Designing a nanobody against the RNA polymerase subunit Rpo6

The target is Rpo6, a subunit of DNA-directed RNA polymerase from the TACK group of archaea. The binder is a 123-residue nanobody, numbered sequentially along its chain rather than by an antibody scheme.

Target sequence: MSKGNTSSSKFQVKIGPPWLTRFEKARILGIRALQISFGAPVLIPVEESENIDAIKIAERELEMGVLPIVIVRWTPEGRVQDIPLKFLKLSPP

Starting nanobody: QVQLQESGGGLVQAGGSLRLSCAASGRFSDLYLVGWFRQAPGKEREFVTAISGNGGSTNYADSVKGRFTISRDNAKNTAYLQMNSLKPEDTAVYYCAGFTLKVHSNGLPSLYWGQGTQVTVSS

This is the structural model for those sequences.
């Protein structure tokens, strides 16, 4: 059943644009900042002497591409796509 | 969609122990982070402890380190908080909370709370 070739799988964004929208970005940052405030491990190096608030940490994590967050996009017709954040550009062209 | 329900609260003497449970209905395996918070009368809700979805990372507030232990049993869809050497200052409503890694465009939540269970430690 295996194809046996070099990987040919490519992720395709089927719902919405291939970049993270401003509304999605705001929600990701808010949710991640809450997770950090609730004791989630920080995914980037932060010096102990740096007293950075949770929102700033979340912004750096987003920019560095280390967040294992999945964007779930829905359409009114009921279509759904789970899009790992790493497959979305951070800014529109 | 995850619903969280705490149990195991009650009245206990100082120095005693209690074990709280947080049972999840739905997809417990979707929870990236499960934690416990508490709120004493007249105070703000404060972080107590959290555990990662695979159980490999835990974090504790300084006030409970060495006395409280969090664990999770993904097969039973349950997280536990073992509270030992209880003090009157631990008296609070204890809330279970869970985060998913999914962020929904249709507004479904990524953070779920239980309704809380009362813990009262008498001197």
């Amino acid at each position: 059943m295996s194809k046996g070739n070099t990987s040919s799988s490519k992720f395709q964004v089927k719902i919405g644009p291939p970049w993270l929208t401003r509304f999605e970005k705001a929600r990701i940052l808010g949710i991640r900042a809450l997770q950090i405030s609730f004791g989630a491990p920080v995914l980037i190096p932060v010096e102990e002497s740096e007293n950075i608030d949770a929102i700033k940490i979340a912004e750096r994590e987003l920019e560095m591409g280390v967040l294992p967050i999945v964007i779930v996009r829905w359409t009114p017709e009921g279509r759904v796509q789970d899009i790992p954040l790493k497959f979305l550009k951070l800014s529109p062209p | 969609q995850v619903q969280l329900q705490e149990s195991g609260g009650g009245l206990v003497q100082a120095g005693g122990s209690l074990r709280l449970s947080c049972a999840a209905s739905g997809r417990f395996s979707d929870l990236y982070l499960v934690g416990w918070f508490r709120q004493a009368p007249g105070k703000e809700r404060e972080f107590v402890t959290a555990i990662s979805g695979n159980g490999g990372s835990t974090n504790y507030a300084d006030s409970v380190k060495g006395r409280f232990t969090i664990s999770r049993d993904n097969a039973k869809n349950t997280a536990y908080l073992q509270m030992n050497s209880l003090k009157p200052e631990d008296t609070a409503v204890y809330y279970c909370a869970g985060f998913t890694l999914k962020v929904h465009s249709n507004g479904l939540p990524s953070l779920y709370w239980g309704q809380g269970t009362q813990v009262t430690v008498s001197s």

The site on the target includes a helical face bearing Arg27, Ile31, Leu34, Gln35 and Phe38, the loop from Gly39 to Pro41, and a strand from Val70 to Trp74. The nanobody's CDR3 loop pairs with that strand, backbone to backbone, while its framework residues Phe37 and Phe47 rest on the target's Phe38. All structures and binding effects here are computed, not observed. Each variant is built from the running best, initially the starting nanobody, and compared with it.

The first edit, p.Asn106Leu, replaces a CDR3 asparagine that lies against the target's Trp74. This variant's predicted grip on the target is far looser than before, and no reliable bound structure emerges. Leucine might seem a natural partner for tryptophan, but asparagine often stabilizes turns, so the cost may lie in the loop's shape.

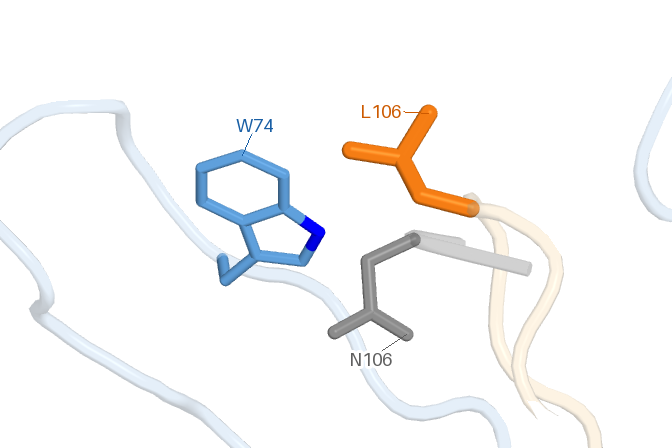
The p.Asn106Leu edit beside the target's Trp74, with the old side chain in gray, the new one in orange and target residues in blue. Here and below, any dashes link polar atoms that lie close in one sampled model; only those that persist from model to model count as bonds in the text.

In CDR1, p.Leu33Gly removes a side chain that touches the target's Ala40. With this edit, the modelled hold of the binder loosens greatly, and its position becomes uncertain. Glycine offers no nonpolar bulk and makes the backbone more flexible, and either change could be responsible.

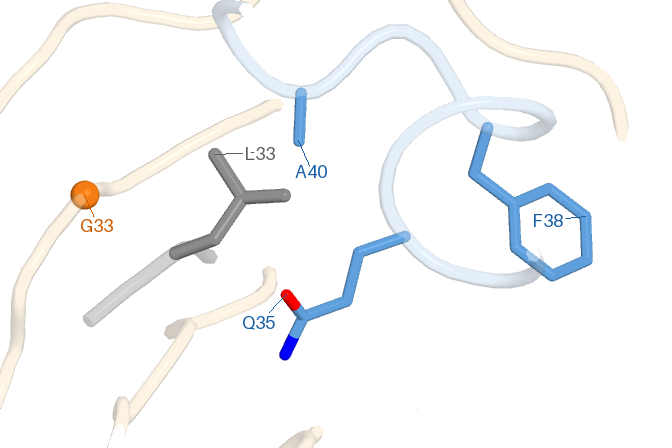
The p.Leu33Gly edit with the target's Gln35, Phe38 and Ala40.

The edit p.Gly107Ala adds a methyl group to a CDR3 residue that only grazes the target's Arg27. Benchmarked against the running best, the variant ranks far lower for predicted binding and has no dependable pose. So faint a contact does not explain so large a loss.

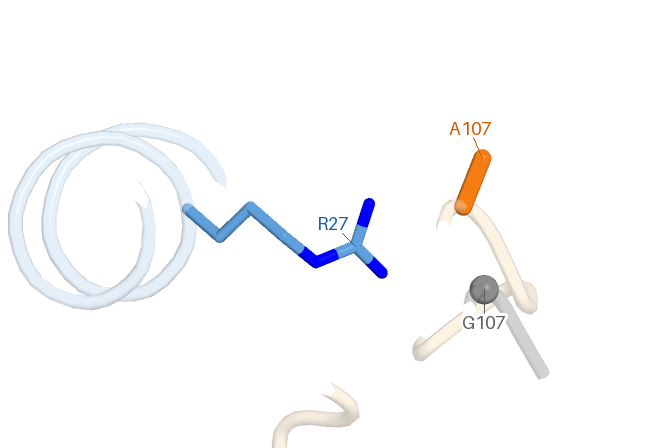
The p.Gly107Ala edit near the target's Arg27.

Further along CDR3, p.Ser110Pro replaces a serine lying against the target's Ile31. It would seem that this leaves predicted affinity much lower, with no convincing placement on the target. Proline restricts the backbone and lacks an amide hydrogen, which may distort the base of the loop.

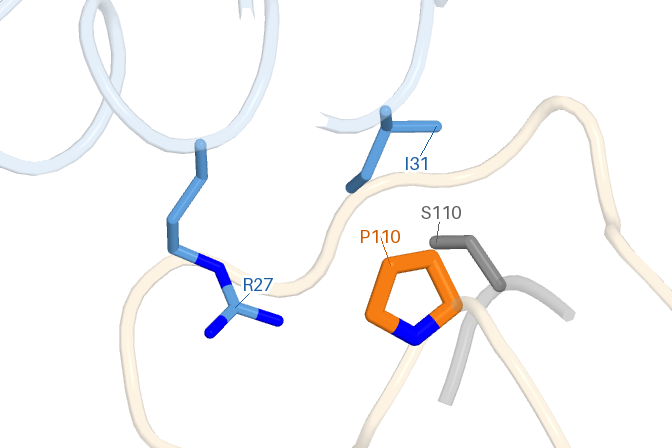
The p.Ser110Pro edit with the target's Arg27 and Ile31.

The next variant combines p.Ser52Tyr, p.Leu101Trp and p.Val103Ile. The binder's Ser52, in CDR2, has no lasting target contact. Its Leu101 touches the target's Pro68 and its Val103 touches Ile31, and both form backbone hydrogen bonds to the target strand. Together the edits appear beneficial to predicted binding, and all three enter the running best.

The binder's Tyr52 now covers the target's Gly39, Ala40 and Pro41 and hydrogen-bonds to the backbone from Phe38 to Ala40. Its Trp101 spreads over the target's Arg32 and Leu67 to Ile69, while its Ile103 reaches Arg27 and Ile71 as well as Ile31. The larger side chains probably bury more surface while preserving the strand pairing, though no single edit can be credited.

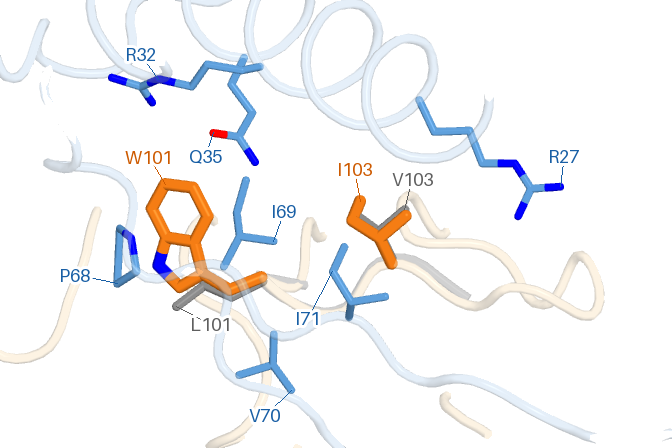
The p.Val103Ile and p.Leu101Trp edits among the target's Arg27, Arg32, Gln35 and Pro68 to Ile71.

Another combination is p.Tyr52Asp, p.Gly107Ile and p.Leu108Arg. The tyrosine covers the target's Gly39 loop, while the glycine and leucine merely brush its Arg27 and Trp74, respectively. The variant's computed grip is looser than before. The binder's Arg108 gains a backbone hydrogen bond to the target's Arg27 and packs against Trp74, but its Asp52 makes no steady contact and its Ser105 loses a bond to the Trp74 backbone. These losses plausibly outweigh the gains. A pose survives with Ile107, so the earlier alanine result is unlikely to reflect simple crowding.

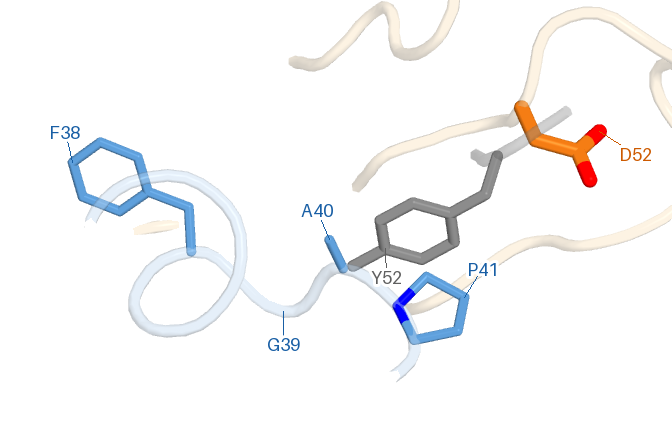
The p.Tyr52Asp edit beside the target's Phe38 to Pro41.

The edits p.Phe99Ala, p.Ser105Arg and p.Leu108Asn all fall in CDR3. The phenylalanine sits on the target's Leu34, Gln35 and Phe38, the serine hydrogen-bonds to the backbone of its Val72 and Trp74, and the leucine skims Trp74. With these edits, the predicted hold loosens sharply and no trustworthy complex forms. Stripping an aromatic ring from the helical face is a likely cause, but its effect cannot be separated from the others.

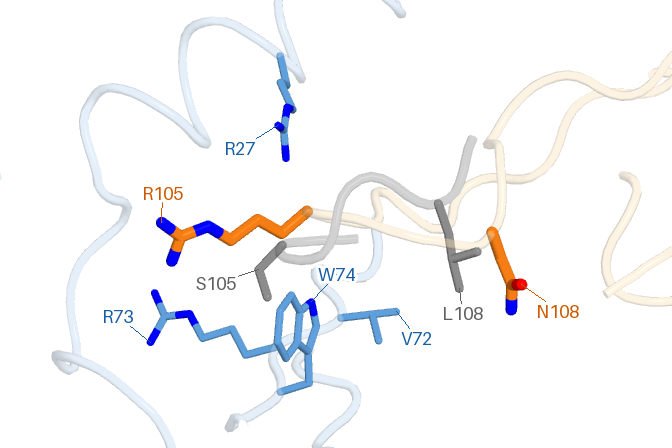
The p.Ser105Arg and p.Leu108Asn edits with the target's Arg27 and Val72 to Trp74.

On its own, p.Ser105Gly removes the side chain of that serine, which bonds to the target's Val72 and Trp74. Against the running best, the variant ranks lower for predicted binding. The backbone pairing with Val72 remains, but the bond to Trp74 disappears. This suggests that serine helps secure the end of the paired segment.

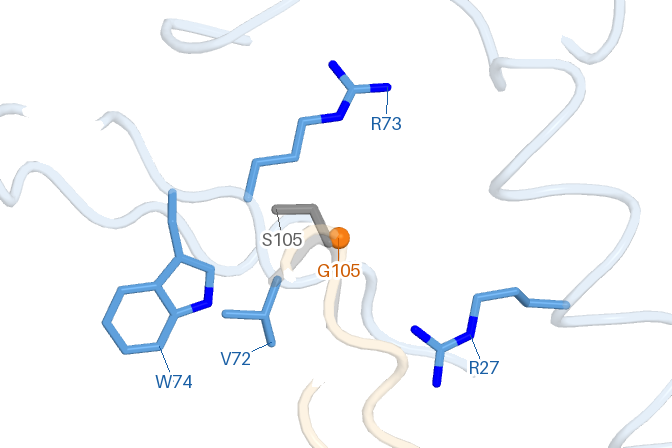
The p.Ser105Gly edit with the target's Arg27, Val72, Arg73 and Trp74.

Next come p.Asn59Asp, p.Lys102Tyr and p.Ser105Pro. The CDR2 asparagine hydrogen-bonds to the backbone of the target's Gly39, the lysine lies on its Val72 and forms a salt bridge with Asp82, and the serine bonds to its strand. It would seem that these edits leave modelled affinity far lower, and the pose is unresolved. Each could contribute: aspartate loses a side-chain hydrogen-bond donor, tyrosine cannot form the salt bridge, and proline has no backbone hydrogen to offer a strand.

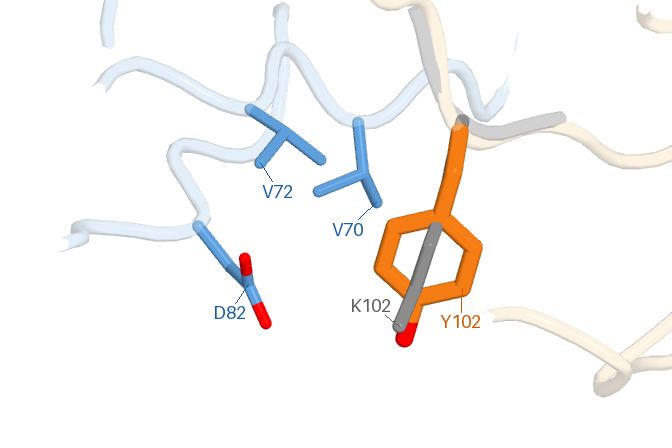
The p.Lys102Tyr edit with the target's Val70, Val72 and Asp82.

Another variant joins p.Trp101Leu, p.His104Tyr and p.Ser105Gly. The tryptophan covers the target's Arg32 and Leu67 to Ile69. The histidine touches its Val72 and hydrogen-bonds to Arg27 and Trp74, and the serine bonds to Val72 and Trp74. The set appears strongly detrimental to predicted binding. The binder's Leu101 and Gly105 keep only their backbone pairing, and its Tyr104 only the contact with the target's Val72. The drop exceeds that from p.Ser105Gly alone, which suggests that the tryptophan, the histidine or both matter too.

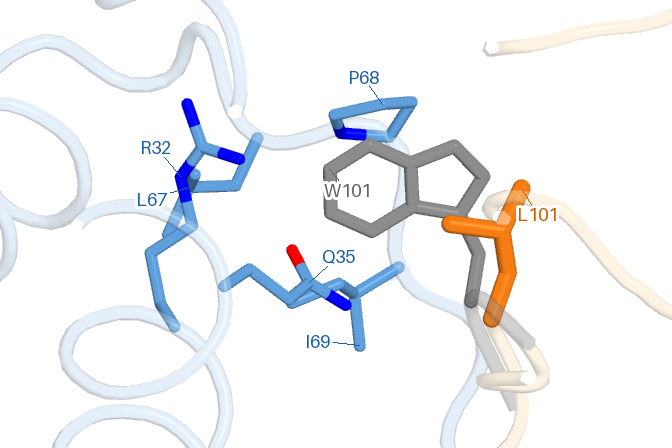
The p.Trp101Leu edit with the target's Arg32, Gln35 and Leu67 to Ile69.

The edit p.Asn59Thr exchanges the asparagine bonded to the target's Gly39 for another small polar residue. The variant's predicted grip is hardly tighter or looser than before, and the running best keeps asparagine. Threonine makes the same bond, presumably through its hydroxyl. The binder's Trp101 loses touch with the target's Leu67 at no evident cost.

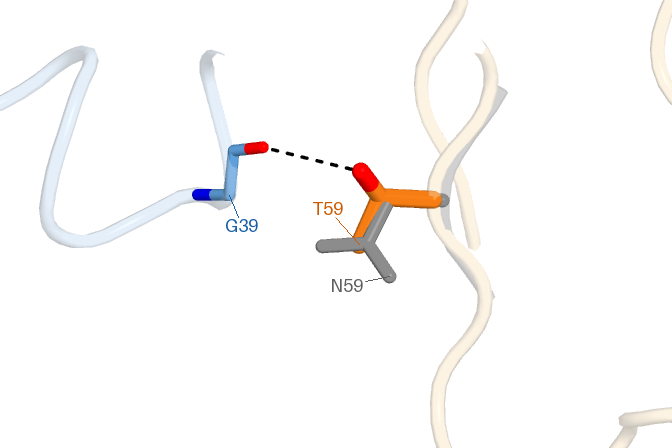
The p.Asn59Thr edit beside the target's Gly39.

The edits p.Tyr32Trp, p.Phe99Gly and p.Asn106Asp come together. The CDR1 tyrosine lightly touches the target's Arg32, Gln35, Ala40 and Pro41, the phenylalanine sits on its helix, and the asparagine meets its Trp74. With these edits, the computed hold loosens greatly, leaving no credible pose. This fits the earlier losses involving binder positions 99 and 106, without showing which edit is responsible.

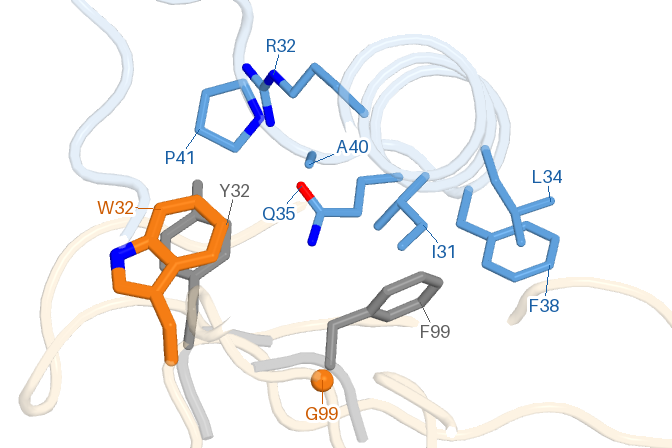
The p.Tyr32Trp and p.Phe99Gly edits with target residues including Ile31, Leu34, Gln35 and Phe38.

The edit p.Ser105Trp puts a large ring in place of the serine bonded to the target's Val72 and Trp74. Compared with the running best, the variant ranks lower for predicted binding. Tryptophan keeps those bonds and reaches the target's Ile15, Gly16, Glu24 and Arg73. However, the binder's His104 loses its hydrogen bond to Trp74, and its Ile103 trades the target's Arg27 for Ile69. The ring seems to win new contacts by shifting its neighbours.

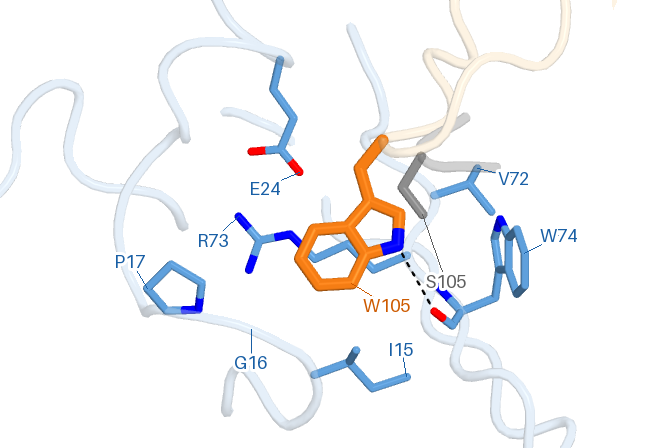
The p.Ser105Trp edit with target residues including Ile15, Gly16, Glu24 and Val72 to Trp74.

A further variant carries p.Tyr52Val, p.Ile103Asn and p.Leu108Phe. The tyrosine covers the target's Gly39 loop, the isoleucine nestles among its Arg27, Ile31 and Ile71, and the leucine grazes its Trp74. It would seem that the combination leaves predicted affinity much lower, with no settled binding mode. Valine may be too short to reach the loop, and asparagine is polar for its surroundings, but these effects are mixed together.

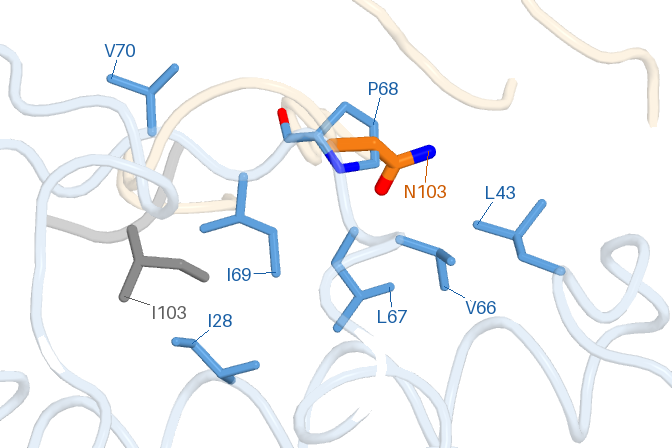
The p.Ile103Asn edit, with the variant laid onto the earlier design's pose, near the target's Ile28, Leu43 and Val66 to Val70.

Made alone, p.Ile103Asn replaces the same isoleucine between the target's Ile31 and Ile71. The edit appears severely detrimental to modelled binding, again without a reliable pose, so it could account for the preceding result by itself. Burying an amide among nonpolar groups probably costs hydrogen bonds to water without replacing them.

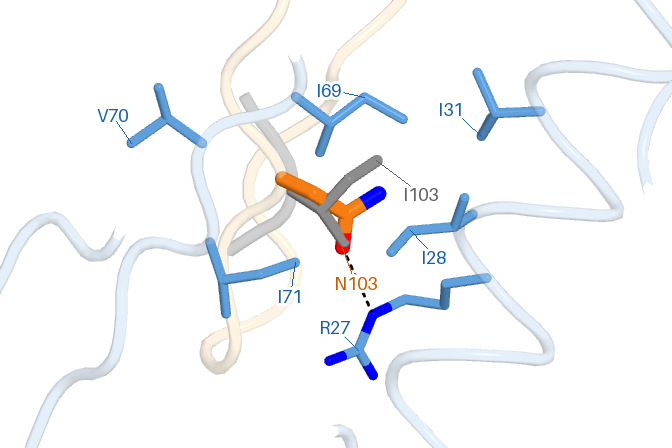
The p.Ile103Asn edit with the target's Arg27, Ile28, Ile31 and Ile69 to Ile71.

The edit p.Tyr52Phe removes the hydroxyl from the ring that covers the target's Gly39 to Pro41 and hydrogen-bonds to the nearby backbone. The variant's predicted grip is tighter than before, and it becomes the running best. Phenylalanine keeps the packing without the hydrogen bonds. Elsewhere, the binder's Ser105 gains contact with the target's Arg73 and its Trp101 leaves Leu67. The ring seems to be what counts, and the hydroxyl's bonds may not have repaid the cost of taking it out of water.

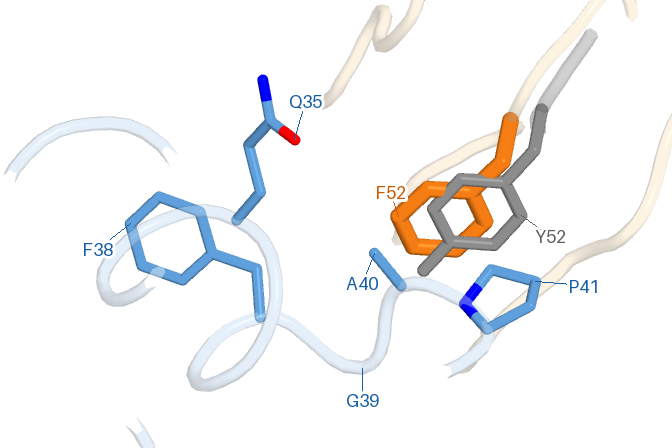
The p.Tyr52Phe edit with the target's Gln35 and Phe38 to Pro41.

The best design overall carries p.Ser52Phe, p.Leu101Trp and p.Val103Ile. It is predicted to bind better than the start, with moderate confidence in the modelled interface.

Final nanobody: QVQLQESGGGLVQAGGSLRLSCAASGRFSDLYLVGWFRQAPGKEREFVTAIFGNGGSTNYADSVKGRFTISRDNAKNTAYLQMNSLKPEDTAVYYCAGFTWKIHSNGLPSLYWGQGTQVTVSS

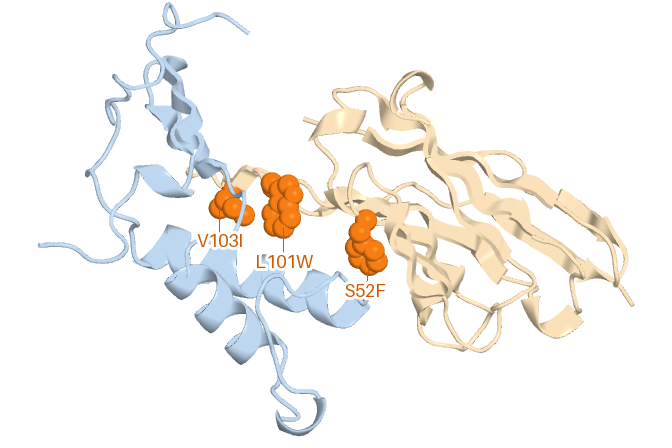
The whole final complex, with the target in pale blue, the binder in pale orange and side chains that differ from the start as orange spheres.

For this target, the predictions favor a CDR3 that pairs with the strand at Val70 and Val72 and presents nonpolar side chains beside it. Binder position 103 suits isoleucine, between the target's Ile31 and Ile71, and position 101 suits tryptophan, over its Arg32 and Pro68, although these two gains were never isolated. Phenylalanine is preferred at binder position 52, against the target's Gly39 to Pro41. The binder's Leu33, Phe37, Phe47 and Phe99 gather around the target's Phe38, though of these only Leu33 was edited alone.

At the polar edge, the best design keeps its Lys102 opposite the target's Asp82, and its His104, Ser105 and Asn106 beside the target's Trp74. Binder position 59 accepts asparagine or threonine. The predictions argue against a polar residue at binder position 103, glycine at 33, glycine or tryptophan at 105, leucine at 106, alanine at 107 and proline at 110. They favor added bulk only where it fills nonpolar surface and leaves the loop's existing hydrogen bonds to the strand intact.